# Mutating a minibinder against ribonuclease P protein

The target is the protein component of bacterial ribonuclease P.

Target sequence: MSDFQINTHKISSLKKRAGFLRVQKEGKKWISKSFILQICPNDNEGQRFGLVVTKRLYKLAVDRNRVKRRLREAISEILPSKALNNYDYVFIARRDTISKPYKDLQKDMLWCLGKLEAIERVDDIT

Starting binder: MEKYEKIIEKFEKELKNGDEKYFEKFEDYIQELIDKAESPEEQEFFNKAWQEMKKLFMKYLKQ

The predicted pose of the binder on its target:
């Protein structure tokens, strides 16, 4: 078991359209080939994530569901243990998201978090 | 990267005359450049260009 402080963040889903709009307008954004990541601090609501997978990019529901499933898996693996608490994280699928190897989703997620300064430091849990 | 700087300067000029639609065009262009980028360094350059343009756009919205 890793450090308790690093491993204890609970993550929930961002459910309301207004929350997605707030992150879009007020947050920071980093663009990778696998997806776009937007982040925004929230009012002590813990970690929350949202997924944007549009019908414009993915006409088939099976494809949208596959993209969502793969992103959720990477999110659950990385955000609770690596990312800052009390932020909203919105992942926006791109045309190639569905075809990216899972390892590239993980790599791009960590890269975006790092560049957005959203990686929680091991020795600095403040 | 020099050729991209000239294109970005063109967008900056149009941004002060334009509106939200123009910034959206810039975002679309940046995403296309990131898709074509061959290195993480190129991807980072394009992301930083987007960030600087957003700062400029927000400055004009406050006017």
């Amino acid at each position: 078991m890793s450090d308790f402080q690093i491993n204890t963040h609970k993550i929930s889903s961002l459910k309301k359209r207004a929350g997605f709009l707030r992150v879009q307008k007020e947050g920071k954004k980093w663009i990778s080939k696998s997806f776009i990541l937007q982040i925004c601090p929230n009012d002590n609501e813990g970690q929350r994530f949202g997924l944007v997978v549009t019908k414009r990019l993915y006409k088939l529901a099976v494809d949208r569901n596959r993209v969502k499933r793969r992103l959720r898996e990477a999110i659950s693996e990385i955000l609770p243990s690596k990312a800052l608490n009390n932020y909203d994280y919105v992942f926006i699928a791109r045309r190639d998201t569905i075809s990216k190897p899972y390892k590239d989703l993980q790599k791009d997620m960590l890269w975006c978090l790092g560049k957005l300064e959203a990686i929680e430091r091991v020795d600095d849990i403040t | 990267m020099e050729k991209y700087e000239k294109i970005i300067e063109k967008f900056e000029k149009e941004l002060k005359n334009g509106d939200e639609k123009y910034f959206e065009k810039f975002e679309d262009y940046i995403q296309e450049l990131i898709d074509k980028a061959e290195s993480p360094e190129e991807q980072e350059f394009f992301n930083k260009a987007w960030q600087e343009m957003k700062k400029l756009f927000m400055k004009y919205l406050k006017q």

All structures here are modeled, and every statement about binding is a prediction drawn from them, not a measurement.

Step 1. The binder is altered by I34V, which loosens its predicted grip. In helix 2, Ile34 packs against the target's Ile31. Valine keeps that contact and adds the target's Ser32, but the binder's Gln31 stops packing on target Ile31. The smaller side chain may fit this patch less snugly.

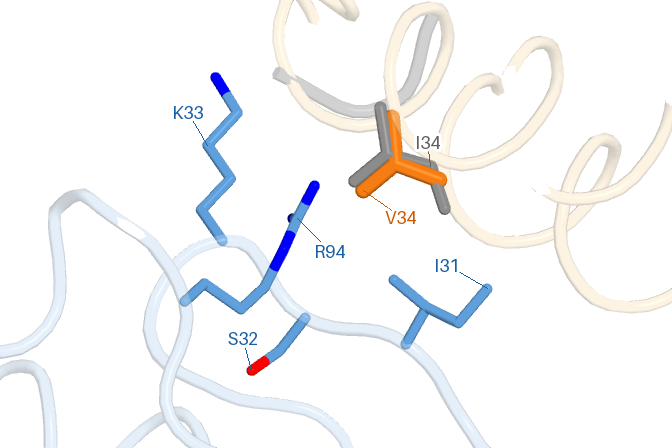
I34V beside target Ile31, Ser32, Lys33 and Arg94, with the old side chain gray, the new one orange and target residues blue. Throughout, dashed lines are the polar contacts of just the one model drawn; only those that persist from model to model count as bonds in the text.

Step 2. With Q31I, the binder is expected to bind worse. Gln31, in helix 2, packs on the target's Ile31 and hydrogen-bonds through its backbone to the target's Arg94. The mutant cannot be placed reliably, so any explanation is tentative, but a side chain that branches near the backbone may fit poorly here.

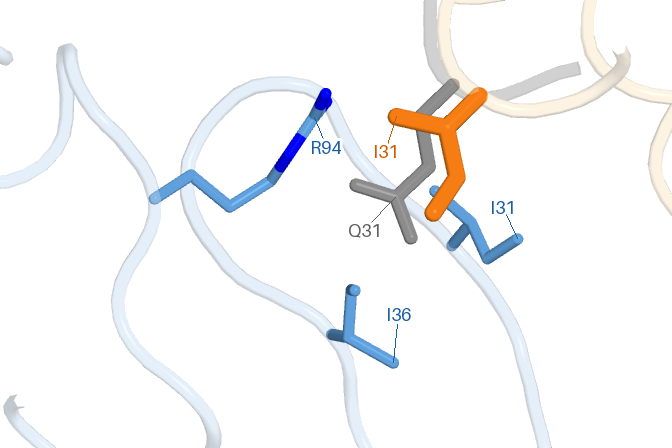
Q31I with target Ile31, Ile36 and Arg94.

Step 3. E2K leaves the predicted hold about where it was. Neither glutamate nor lysine at this helix 1 position makes lasting contact with the target, which probably explains why reversing the charge matters little. The starting design remains the current lead.

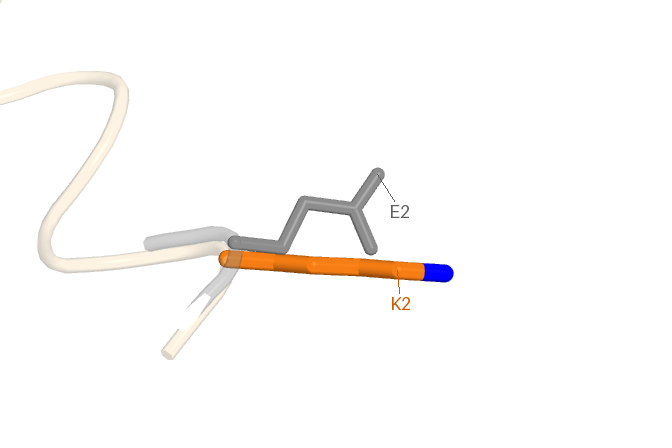
E2K, with no target residue near enough to show.

Step 4. Introducing N47M greatly weakens the modeled grip. Asn47, in helix 3, rests against the target's Trp30 and Ile31 and hydrogen-bonds to the backbone of the latter. Methionine cannot replace that bond to the edge of a strand, which may be why the mutant finds no dependable pose.

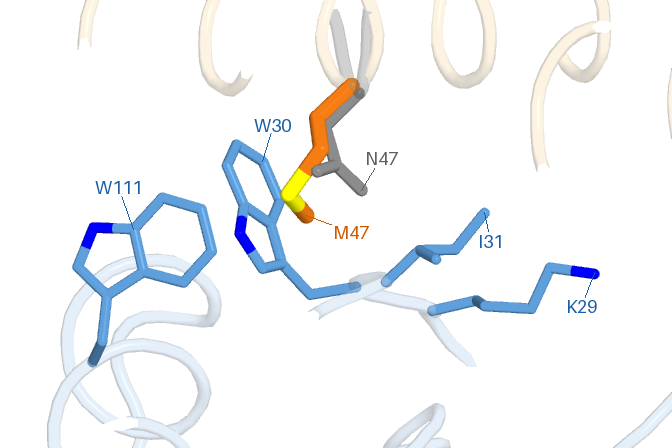
N47M, overlaid on the earlier design's pose, with target Lys29, Trp30, Ile31 and Trp111.

Step 5. As for P40K, the binder ends up with better predicted binding. Pro40, in helix 3, only grazes the target's Trp111. Lysine packs against that ring and forms a salt bridge with the target's Asp108, so both its hydrocarbon stem and its charged tip appear useful. This design becomes the current lead.

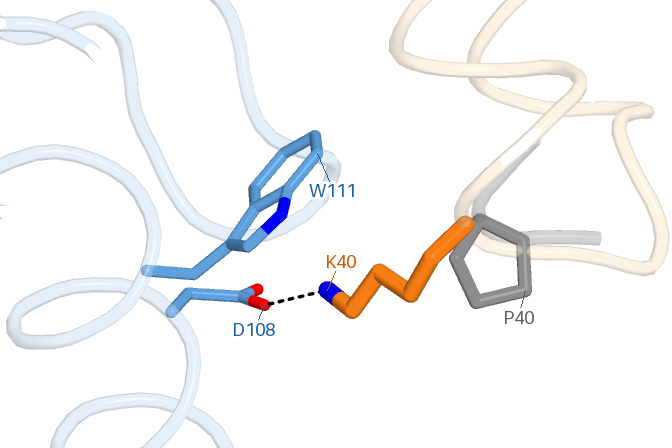
P40K with target Asp108 and Trp111.

Step 6. E27K leaves the computed hold far looser than the current lead's. Glu27, in helix 2, forms a salt bridge with the target's Lys29. The mutant's placement is uncertain, but exchanging an attraction for two neighboring positive charges is a likely cause.

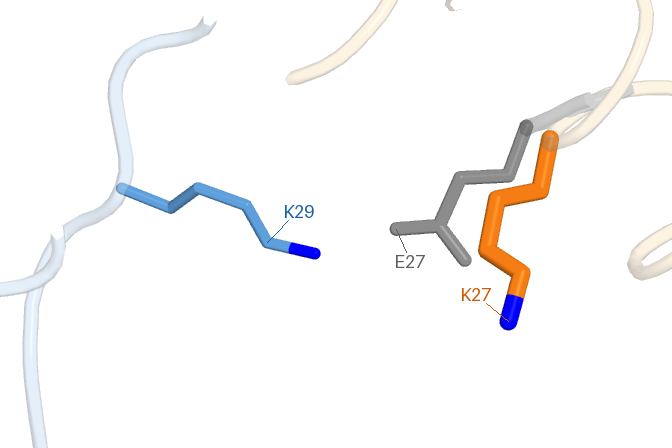
E27K, overlaid on the earlier design's pose, with target Lys29.

Step 7. The mutation Q51D sharply loosens the predicted grip. In the current lead, Gln51 of helix 3 just brushes the target's Lys29 and Trp30. Aspartate makes no lasting contact, while the binder's Trp50 gains packing on the target's Ile31. These small shifts do not explain so large a loss.

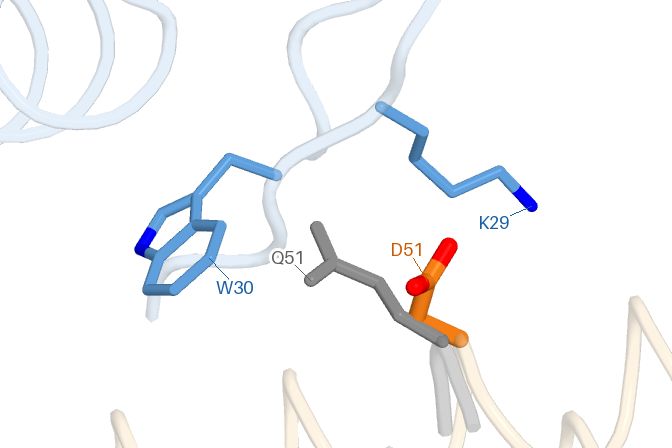
Q51D with target Lys29 and Trp30.

Step 8. With Q43E, the binder is expected to bind about as well as before. Glutamine and glutamate at this helix 3 position both pack on the target's Lys33 and Trp111. The new negative charge forms no salt bridge, despite the nearby lysine, and the current lead keeps Gln43.

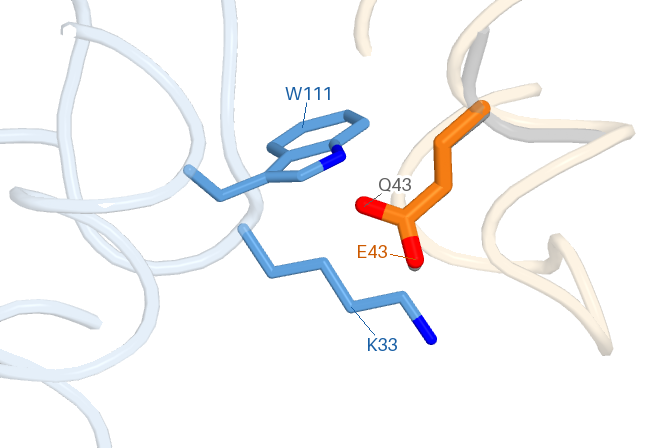
Q43E with target Lys33 and Trp111.

Step 9. Q43I leaves the modeled hold essentially unchanged. Isoleucine lies against the target's Lys33 and Trp111, just as glutamine does. Since neutral polar, acidic and hydrophobic side chains fare alike, this position seems to supply packing with little chemical preference.

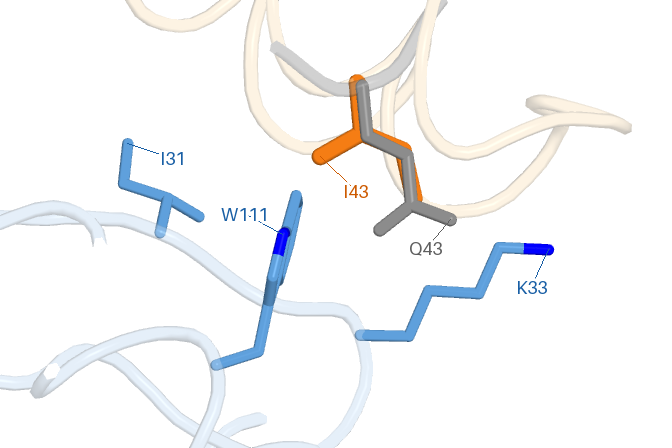
Q43I with target Ile31, Lys33 and Trp111.

Step 10. The binder is altered by E44M, and its predicted grip becomes much looser. Glu44, in helix 3, packs on the target's Trp30 and Lys115 and forms a salt bridge with that lysine. Methionine preserves the packing but loses the bridge, which points to the charge as the important feature.

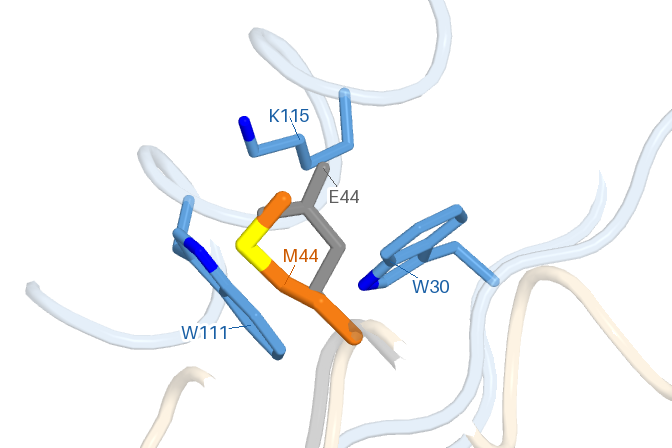
E44M with target Trp30, Trp111 and Lys115.

Step 11. As for I30K, computed binding ends up far worse. Ile30, in helix 2, makes only glancing contact with the target's Ile31, and the mutant has no reliable pose. Losing so light a contact hardly explains the result. Lysine might disturb the binder's own packing or be repelled by the target's Lys29.

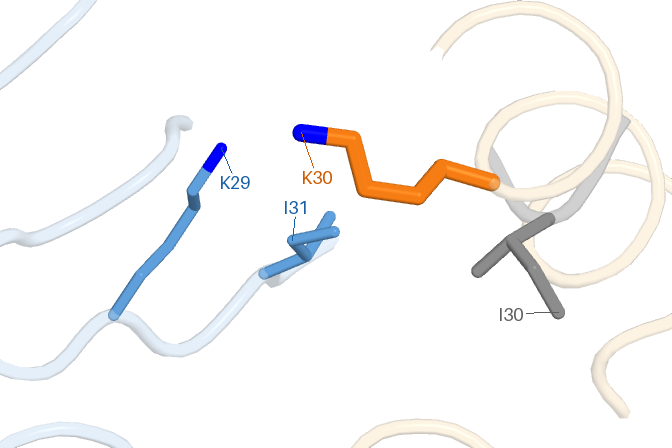
I30K, overlaid on the earlier design's pose, with target Lys29 and Ile31.

Step 12. I34Y leaves the predicted hold much weaker than the current lead's. Isoleucine packs on the target's Ile31, whereas the tyrosine mutant cannot be positioned with confidence. Together with the valine result, this suggests a closely fitted site where a ring is too bulky and valine a little too small.

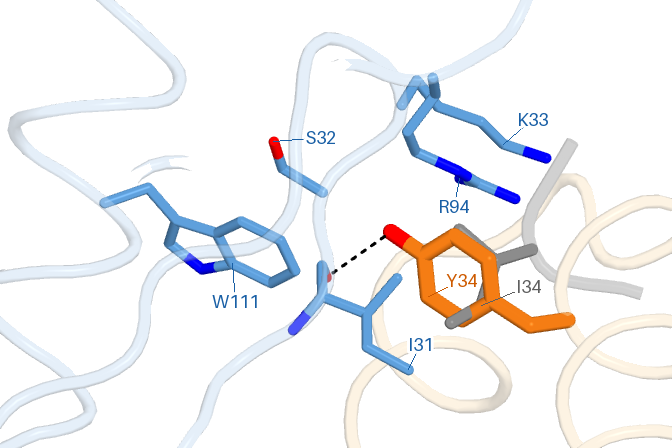
I34Y with target Ile31, Ser32, Lys33, Arg94 and Trp111.

Step 13. Introducing D35E greatly loosens the modeled grip. Asp35, in helix 2, forms a salt bridge with the target's Arg94. Glutamate loses that bridge and sits near the target's negatively charged Asp96. One extra methylene apparently puts the same charge in a less useful place.

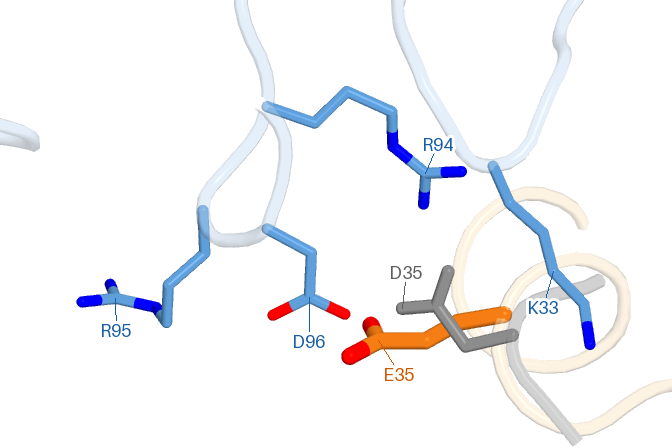
D35E with target Lys33, Arg94, Arg95 and Asp96.

Step 14. With F11W, the binder ends up with stronger predicted binding. Neither aromatic residue at this helix 1 position stays in touch with the target, so contacts do not explain the gain. An indirect effect on how the binder's helices pack is possible. Trp11 joins Lys40 in the current lead.

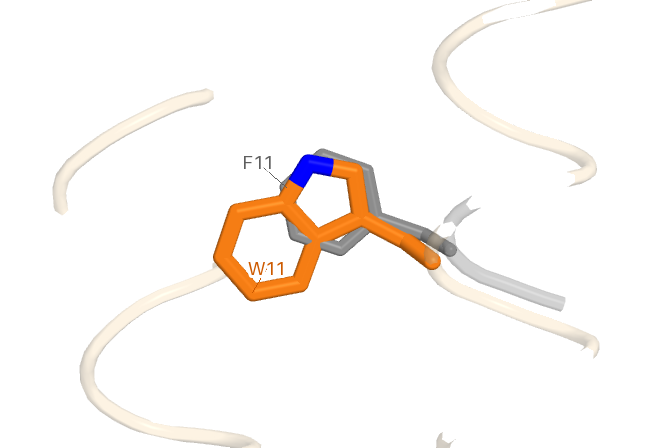
F11W, with no target residue near enough to show.

Step 15. D35S leaves the computed hold looser. In the current lead, Asp35 pairs with the target's Arg94 but also lies near the target's Asp96. Serine removes that repulsion, yet offers Arg94 only a hydrogen bond, and the binder's Gln31 loses its packing on target Ile31. The salt bridge seems worth the cost of a nearby like charge.

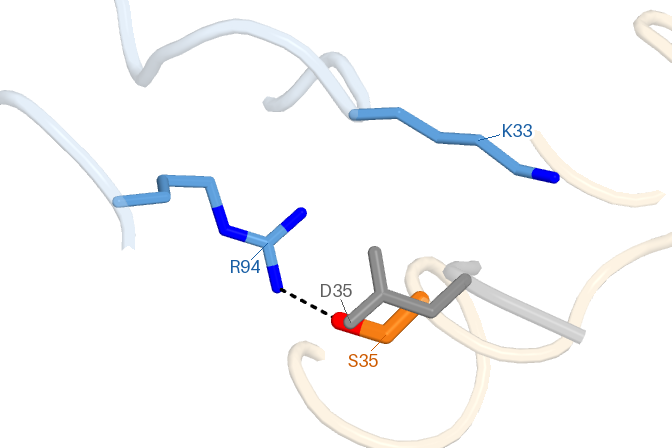
D35S with target Lys33 and Arg94.

Step 16. The mutation Q31Y tightens the predicted grip. Gln31 packs on the target's Ile31 and Arg94. Tyrosine gives up packing on Arg94 but keeps the backbone hydrogen bond to it, lies against the target's Lys29, Ile31 and Ile36, and hydrogen-bonds to Lys29. The binder's Trp50 also gains contact with target Ile31. A long, flat side chain with a polar tip appears to suit this patch as isoleucine did not, and Tyr31 enters the current lead.

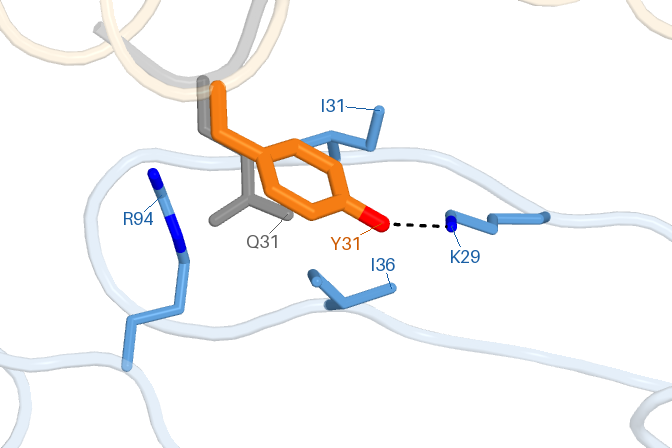
Q31Y with target Lys29, Ile31, Ile36 and Arg94.

Step 17. As for W50Y, the binder is expected to bind worse. Trp50, in helix 3, packs on the target's Lys29 and Ile31. Tyrosine keeps both contacts and adds a hydrogen bond to Lys29, so the contacts alone do not explain the loss. Tryptophan's broader ring may cover this surface better.

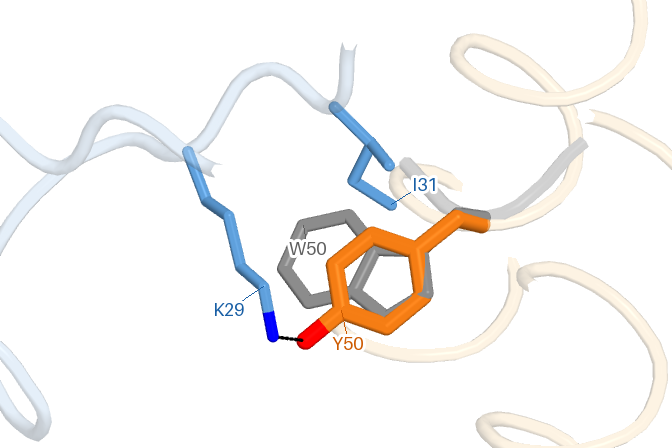
W50Y with target Lys29 and Ile31.

The best design overall carries P40K, F11W and Q31Y. It has a confidently modeled interface and is predicted to bind far better than the starting binder.

Final binder: MEKYEKIIEKWEKELKNGDEKYFEKFEDYIYELIDKAESKEEQEFFNKAWQEMKKLFMKYLKQ

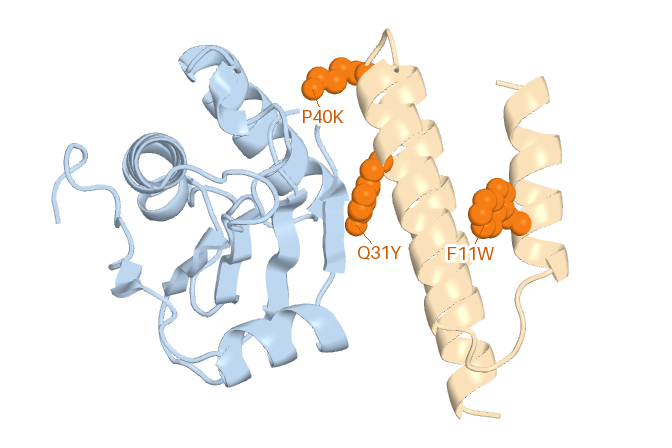
The whole final complex, with the target pale blue, the binder pale orange and the side chains that differ from the start as orange spheres.

Against this target, the predictions favor a binder whose helices 2 and 3 cover the strand from Lys29 to Ile31. The binder's Tyr31 and Trp50 supply broad aromatic surfaces, Ile34 a closely fitted aliphatic one, and Asn47 a hydrogen bond to the strand's backbone. Around that patch they favor matched charges: binder Glu27 with target Lys29, Asp35 with Arg94, Glu44 with Lys115, and Lys40 with Asp108, where the lysine also packs on the target's Trp111. Tryptophan is preferred at binder position 11, for reasons that remain unclear, while positions 2 and 43 tolerate the substitutions tried.

The predictions disfavor reversing the charge at binder position 27, removing it at 35 or 44, and lengthening Asp35. They also weigh against lysine at 30, isoleucine at 31, valine or tyrosine at 34, methionine at 47, tyrosine at 50 and aspartate at 51.